# Antibody Fv substitutions against a DUF1476 domain-containing protein

The target was a DUF1476 domain-containing protein from Roseobacteraceae.

Target sequence: MSVLKQRKQSMETKFARDGELEFHARIRAFRSLAAWARSENGGTSADEEAFVKALIREDMRQPGDEAALAVARDHLGGLVEDARLRAKLEEFTRDARSAAMLAKAS

Starting Fv, numbered sequentially along each chain: VH: EVQLVESGGGLVQPGGSLRLSCAASGFDIGDSLIHWVRQAPGKGLEWVASILGLVDLTSYADSVKGRFTISADTSKNTAYLQMNSLRAEDTAVYYCARLSFYRSGRRPYRGYFDYWGQGTLVTVSS VL: DIQMTQSPSSLSASVGDRVTITCRASQSIFGPLAWYQQKPGKAPKLLIYSNTKLESGVPSRFSGSRSGTDFTLTISSLQPEDFATYYCQQGPLIATFGQGTKVEIK

Computed backbone of the complex, before any changes:
Amino acid sequence: MSVLKQRKQSMETKFARDGELEFHARIRAFRSLAAWARSENGGTSADEEAFVKALIREDMRQPGDEAALAVARDHLGGLVEDARLRAKLEEFTRDARSAAMLAKAS
Amino acid sequence: EVQLVESGGGLVQPGGSLRLSCAASGFDIGDSLIHWVRQAPGKGLEWVASILGLVDLTSYADSVKGRFTISADTSKNTAYLQMNSLRAEDTAVYYCARLSFYRSGRRPYRGYFDYWGQGTLVTVSS
Amino acid sequence: DIQMTQSPSSLSASVGDRVTITCRASQSIFGPLAWYQQKPGKAPKLLIYSNTKLESGVPSRFSGSRSGTDFTLTISSLQPEDFATYYCQQGPLIATFGQGTKVEIK
Repeated sequence: MSVLKQRKQSMETKFARDGELEFHARIRAFRSLAAWARSENGGTSADEEAFVKALIREDMRQPGDEAALAVARDHLGGLVEDARLRAKLEEFTRDARSAAMLAKAS
Repeated sequence: EVQLVESGGGLVQPGGSLRLSCAASGFDIGDSLIHWVRQAPGKGLEWVASILGLVDLTSYADSVKGRFTISADTSKNTAYLQMNSLRAEDTAVYYCARLSFYRSGRRPYRGYFDYWGQGTLVTVSS
Repeated sequence: DIQMTQSPSSLSASVGDRVTITCRASQSIFGPLAWYQQKPGKAPKLLIYSNTKLESGVPSRFSGSRSGTDFTLTISSLQPEDFATYYCQQGPLIATFGQGTKVEIK
């Protein structure tokens, strides 16, 4: 196998693995966001689960964070300023990526 | 190697029920979107249902809502399609397929069916 | 809901011909499109993912492109093994297929 072909296959494998890690990290981030939202609005375990599903469903429709943020704004009903909501999503995303990278290194 | 194997097809009368199975190997079924896609004789592909087992997120085509139920059993690494109140127009080969998808940053999800089973025939006839 | 209108529904061509198949989305979509080949009695086989990328083992005579809501599969020089039905598909949670294009020998 030529060096170019080996490099192409390696890049494709890495890209696919990175994408799967990013997807699983995003689900973890949404679970964290839902737990935090429950601490803010006092909802039930069932409400938290439904919120996670809604986040995932809408996130798959559009690129970026705006679809997920719209779902979160609706769920929280104005209890949290938009800037804080965005910061929380970014924080939980970073935490989830860090956790995924540490587990991989182990 | 990734493999999907459908089973449970057969002949059934209108109004009857069948349960299809999709046994997965080479990956954990809960980590992927699993879809059922059917194809009536001489016709095109028609999406039926999907499940993301990790969070039990399901979706259904309008033509099957209320009659079909998709599920997954991660301990058996198997997805199921419970089909109730069957009609002649449900006659088809039923495929299960794994949707490989991922997200990188703010880019759109990339989703495509990278593995398909061989199909199982369901015939709904008097 | 998004509909994928595939054209033509069938075509006849000779070995060596250039063949073009088009899918049009009923509205703008954010996600990429995939193309599948299906031969009688067989499950579909992935050809093109992410609009333009060839699946491993797919000959370079296959190509995909996008312009707005129009998506195109091109076979630059039709071979005997290319006589099949072709489908486009979009969507991760709800998959939407075109109705198919049967490519037949002239």

All structures and effects on binding were computed rather than measured.

## Round 1

Per the model, heavy L52R, V55Y and F101Y with light P92R probably impaired recognition severely. The original residues had formed nonpolar contacts with target F23, I56 and M60, and the variant could not be placed reliably. Charged or bulkier side chains may have suited this hydrophobic patch poorly.

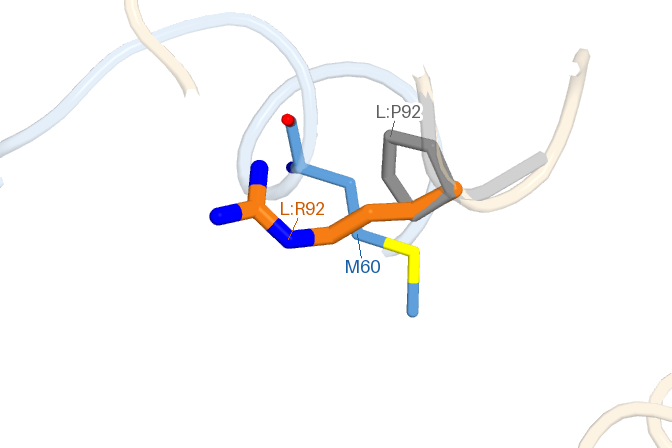
Light P92R near target M60, overlaid on the parent pose, with the old side chain gray, the new orange and the target blue. These views use one predicted model apiece and draw its polar contacts as dashes; a bond that most other predictions lack is treated as absent in the text.

## Round 2

Carrying heavy L52V, V55P and R110L with light L93M, the binder was predicted to bind far more weakly than the parent sequence. Heavy L52 and V55 had rested against target F23 and I56, and light L93 against target R57 and M60. No dependable complex emerged, possibly because shorter valine and rigid proline disturbed the fit of CDR-H2.

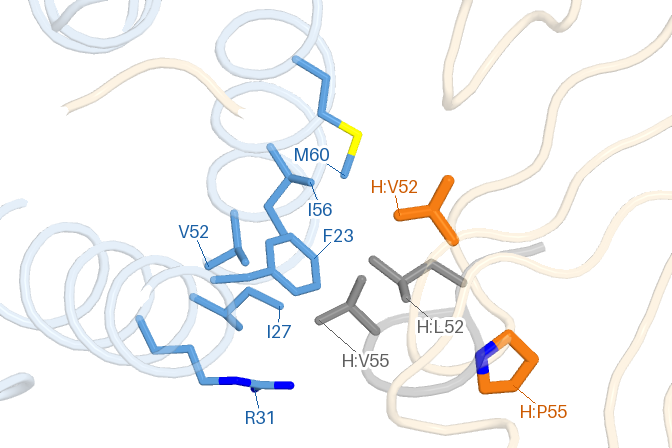
Heavy V55P and L52V, overlaid on the parent pose, near target F23 and I56.

## Round 3

Modelling placed heavy R103L and Y109L with light F30Y and E55Q above the parent sequence, and all were carried forward. Heavy R103 had formed a salt bridge with target D59 but lay near positive target R26, while heavy Y109 had hydrogen-bonded to D59. In a shifted orientation, both leucines met target E22, and heavy L109 retained contact with target F23. Relief of repulsion may have helped, although heavy R107 now approached R26. Light Y30 still contacted target Q62 and P63, and light Q55 made no stable contact.

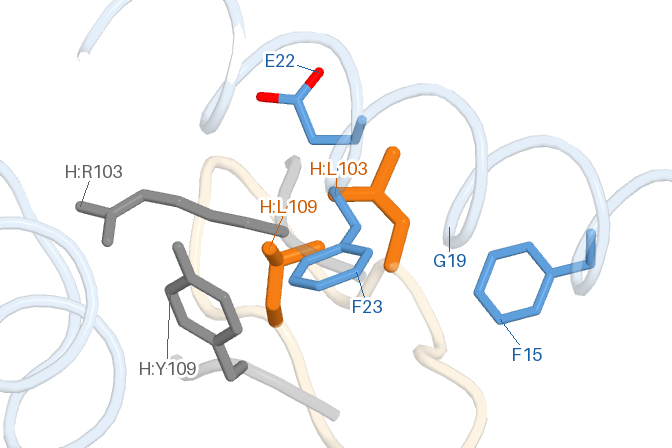
Heavy R103L and Y109L near target E22 and F23, with the old binder overlaid on the new pose.

## Round 4

Introducing heavy L52N and L57P gave much looser predicted binding. The leucines had covered target F23, K53 and I56, and no reliable arrangement was found without them. A polar amide and a backbone-restricting proline probably replaced their nonpolar surface poorly.

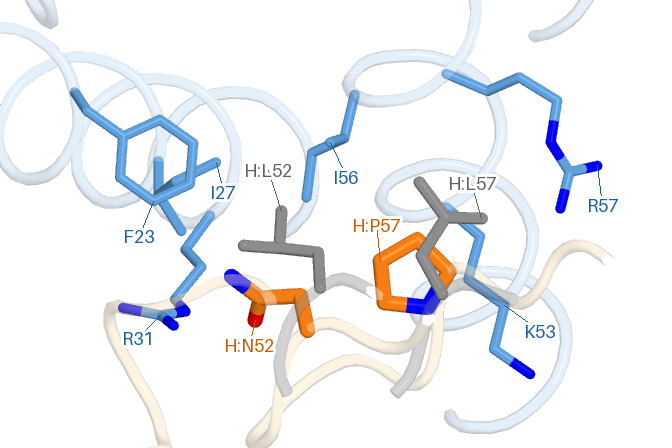
Heavy L57P and L52N near target F23, K53 and I56.

## Round 5

Here heavy F101Y and L103V with light Y30V lowered predicted binding. Heavy Y101 kept target F23 but lost M60, heavy V103 left target E22 and only grazed G19, and light V30 no longer reached target Q62 or P63. Any of these losses could have contributed.

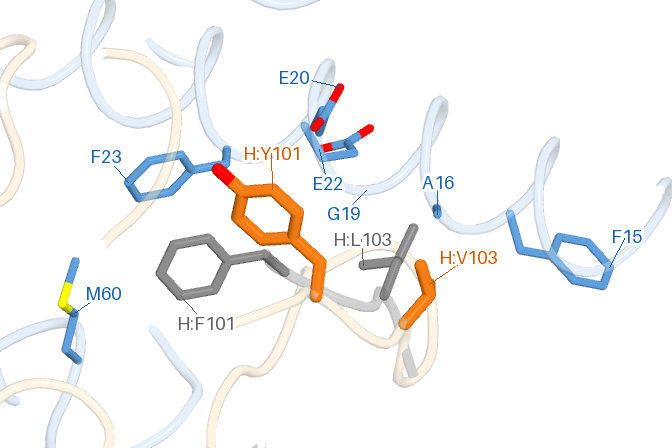
Heavy F101Y and L103V near target G19, E22, F23 and M60.

## Round 6

According to the model, heavy L33K and L54Q with light L54I and L93V probably weakened recognition greatly. Heavy L33 and light L93 had contacted target M60, while heavy L54 had lain against target I27, its backbone bonded to R31. The variant's placement was uncertain, perhaps because lysine and glutamine brought polar groups to nonpolar partners.

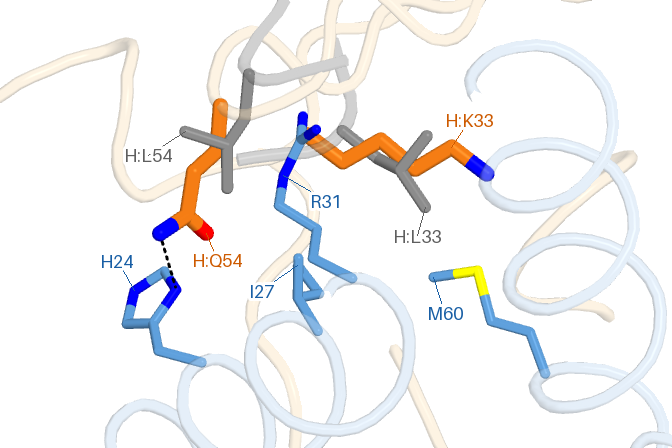
Heavy L54Q and L33K near target I27, R31 and M60.

## Round 7

With heavy L52I, P108G and L109S and light L93I, computed binding was impaired. Heavy I52 preserved the contact with target F23, but heavy G108 lost target P63, and the small, polar heavy S109 left target E22 and only brushed F23. Light I93 kept target M60 but not R57. Reduced packing was a plausible cause.

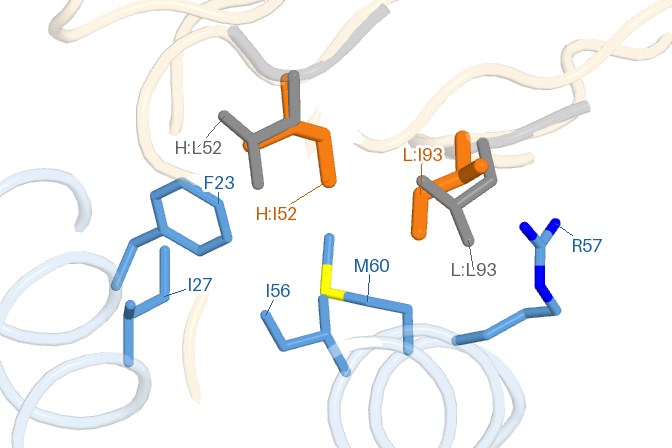
Light L93I and heavy L52I near target F23, R57 and M60.

## Round 8

The calculation put heavy L54Y and L57F with light S56R far below the parent sequence. The leucines had fitted against target I27, K53 and I56, whereas light S56 had been peripheral. The variant had no well-defined binding mode; aromatic rings may have been too bulky against these helices.

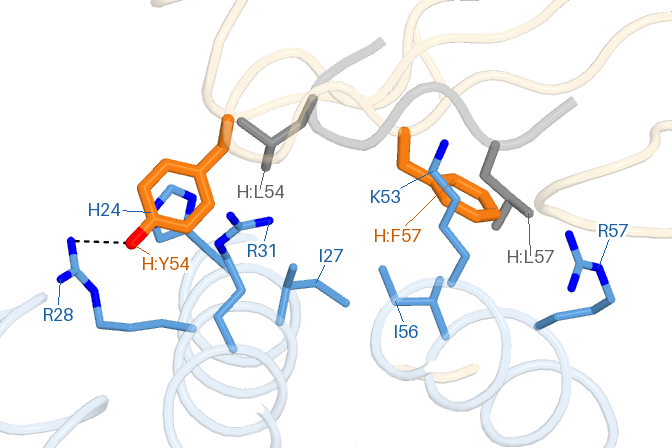
Heavy L54Y and L57F near target I27, K53 and I56.

## Round 9

Introducing heavy Y102S and light P32G produced tighter predicted binding, and both were kept. Heavy Y102 had only skimmed target F15 and G19, serine still skimmed G19, and light position 32 made no stable contact in either form. Elsewhere, heavy P108 gained target F23 and heavy L109 gained target M60 and P63, while heavy L54 lost target I27 and R31. The benefit may have been indirect, with smaller residues letting CDR-H3 settle differently.

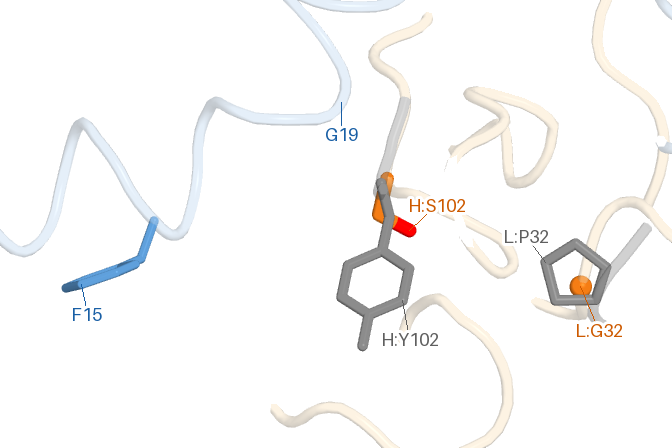
Heavy Y102S and light P32G, shown with target F15 and G19.

## Round 10

Here heavy V55A and F101Y sharply lowered modelled binding. Heavy V55 had nestled against target V52 and I56, where alanine managed only glancing contacts. Heavy Y101 met target G19 and F23 but lost M60, as in round 5, suggesting that the added hydroxyl fitted this nonpolar site poorly.

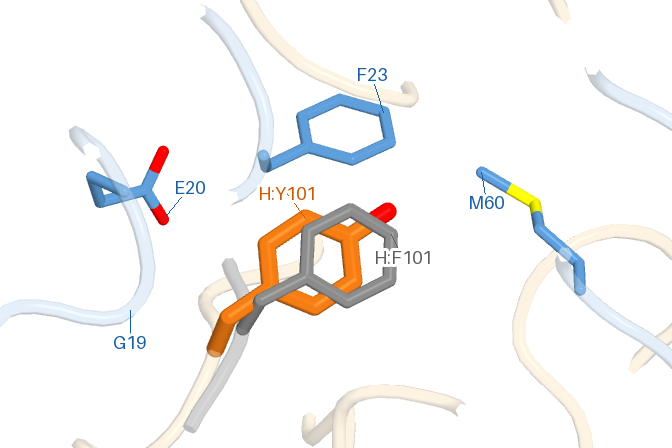
Heavy F101Y near target G19, F23 and M60.

## Round 11

Per the model, heavy L52F and L57V probably impaired recognition severely. Heavy F52 reached target I27 as well as F23, but heavy V57 exchanged target I56 for R57, and heavy S59 lost its hydrogen bond to target R57. The added aromatic contact apparently did not offset the changes further along CDR-H2.

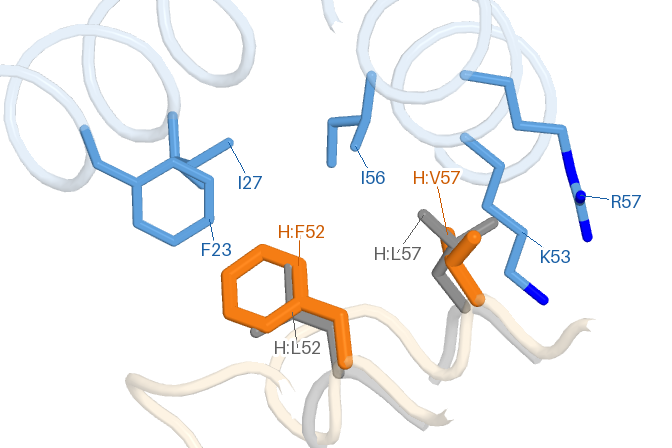
Heavy L57V and L52F near target F23, I27, I56 and R57.

## Round 12

Carrying heavy D31E, S32H and P108D, the binder improved in predicted binding and became the parent sequence. The longer heavy E31 kept a backbone hydrogen bond to target H24 and added packing there. Heavy H32 reached target E20, whereas serine had lacked a stable partner. Heavy D108 gave up target E22 and F23 for a marginal approach to R26, whose charge may have suited it. Heavy L54 also regained target I27 and R31, and the heavy F101 backbone bonded to target E20. No substitution could be credited alone.

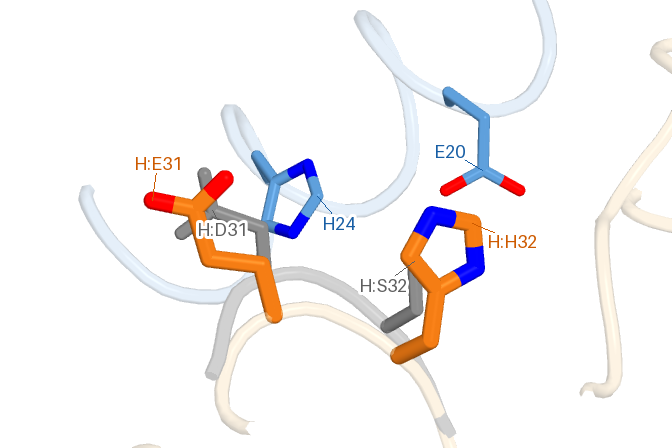
Heavy D31E and S32H near target E20 and H24.

## Round 13

Modelling placed heavy L52F and L57H with light Y30L far below the parent sequence. The binder reoriented, with heavy F52 spreading from target F23 onto I56 and M60. Heavy H57 lost target K53 and I56, light L30 kept target Q62 but lost P63, and heavy H32 left target E20. The larger ring at heavy 52 may have displaced neighboring contacts.

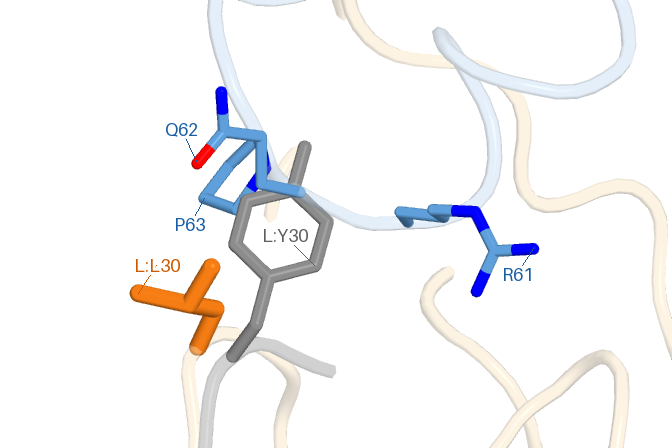
Light Y30L near target R61, Q62 and P63, with the old binder overlaid on the new pose.

## Round 14

Introducing heavy L52K and L103M with light L93S gave much looser computed binding. Heavy K52 still met target F23, and heavy M103 added target G19 to A16, R17 and E22. However, light S93 and heavy S59 lost target R57, and heavy F101 lost target M60. A charge beside F23 and thinner packing may both have been costly.

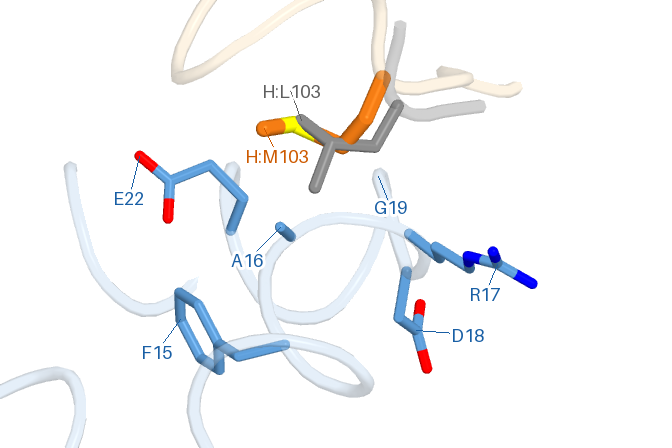
Heavy L103M near target A16, R17, G19 and E22.

## Round 15

Here heavy L57Q, F101Y and S102T with light L93D greatly lowered predicted binding. Heavy L57, heavy F101 and light L93 had together covered target F23, I56 and M60. No trustworthy complex was obtained, consistent with a cost for making these contacts more polar.

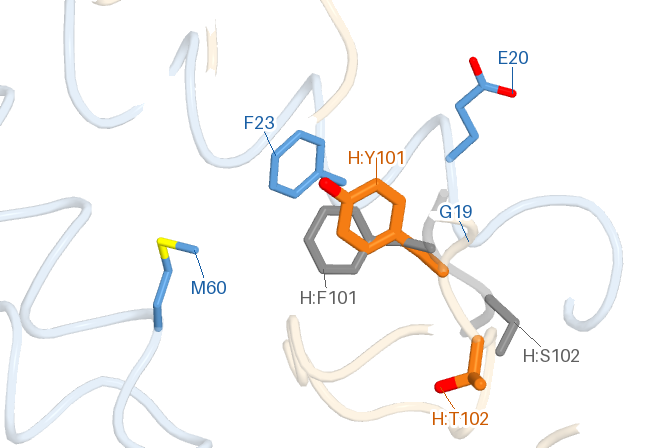
Heavy F101Y and S102T near target G19, F23 and M60.

## Round 16

In the model, heavy S102T, G105P and R107G with light P92K probably left recognition intact, and the parent sequence was retained. Heavy positions 102 and 105 had little target contact before or after. Heavy G107 lost a salt bridge to target D65 and a backbone bond to R26, while light K92 stayed against target M60 and hydrogen-bonded to its backbone. These changes may have cancelled out or mattered little.

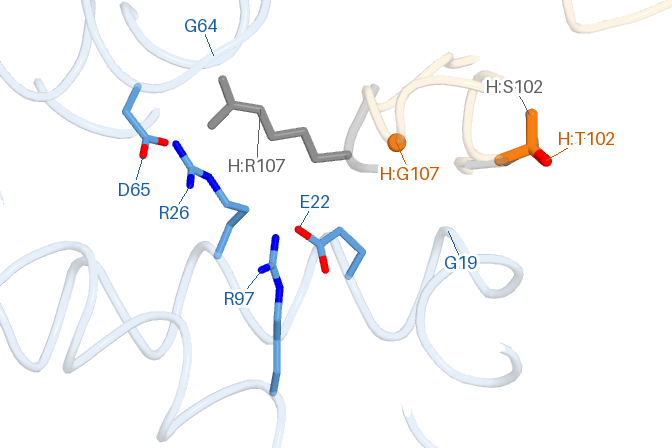
Heavy R107G and S102T near target G19, R26 and D65.

## Round 17

With heavy L54H, S59K and L109I and light L93F, predicted binding was greatly impaired. Heavy L54 had contacted target I27, heavy L109 the target helix around F23, and both heavy S59 and light L93 target R57. The variant could not be positioned with confidence; lysine may have repelled R57, or the new rings may have crowded the interface.

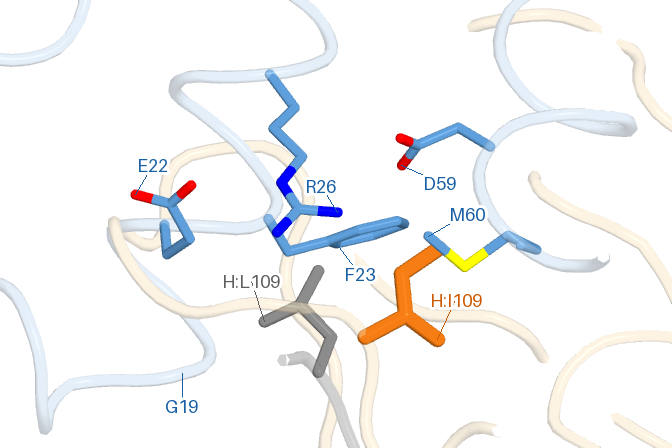
Heavy L109I, overlaid on the parent pose, near target E22, F23 and R26.

## Final design and target preferences

The best design came from round 12 and was predicted to bind far better than the start, with a confidently modelled interface. It carried heavy D31E, S32H, Y102S, R103L, P108D and Y109L, and light F30Y, P32G and E55Q.

Final sequence: VH: EVQLVESGGGLVQPGGSLRLSCAASGFDIGEHLIHWVRQAPGKGLEWVASILGLVDLTSYADSVKGRFTISADTSKNTAYLQMNSLRAEDTAVYYCARLSFSLSGRRDLRGYFDYWGQGTLVTVSS VL: DIQMTQSPSSLSASVGDRVTITCRASQSIYGGLAWYQQKPGKAPKLLIYSNTKLQSGVPSRFSGSRSGTDFTLTISSLQPEDFATYYCQQGPLIATFGQGTKVEIK

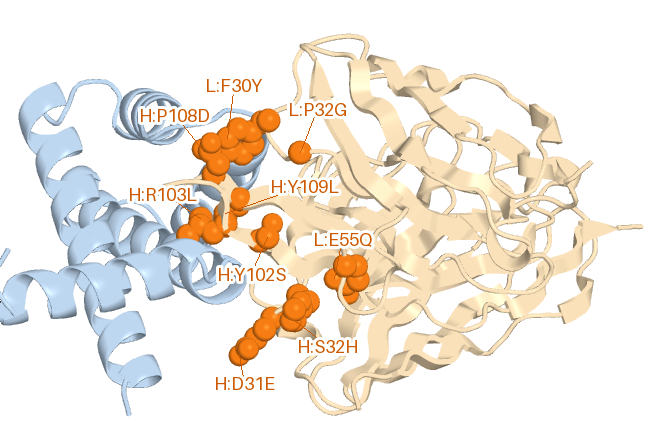
The final complex, with the target pale blue, the binder pale orange and side chains differing from the start as orange spheres.

Because substitutions were always combined, preferences at single positions remained inferences. The predictions favored nonpolar coverage of target F23, I27, I56 and M60 by aliphatic heavy L52, L54, V55 and L57, aromatic heavy F101, and light L93. They also favored leucines at heavy 103 and 109 along the helix bearing target E22. Around this core, the preferred design placed heavy E31 and H32 against target H24 and E20, a small hydrogen-bonding serine at heavy 59 beside target R57, and an aromatic ring at light 30 against target Q62 and P63.

Heavy 102, 105 and 107 and light 92 tolerated change in at least one combination. The predictions disfavored combinations that put charge, polarity, proline or extra bulk into the core, or that shortened or rebranched its aliphatic side chains.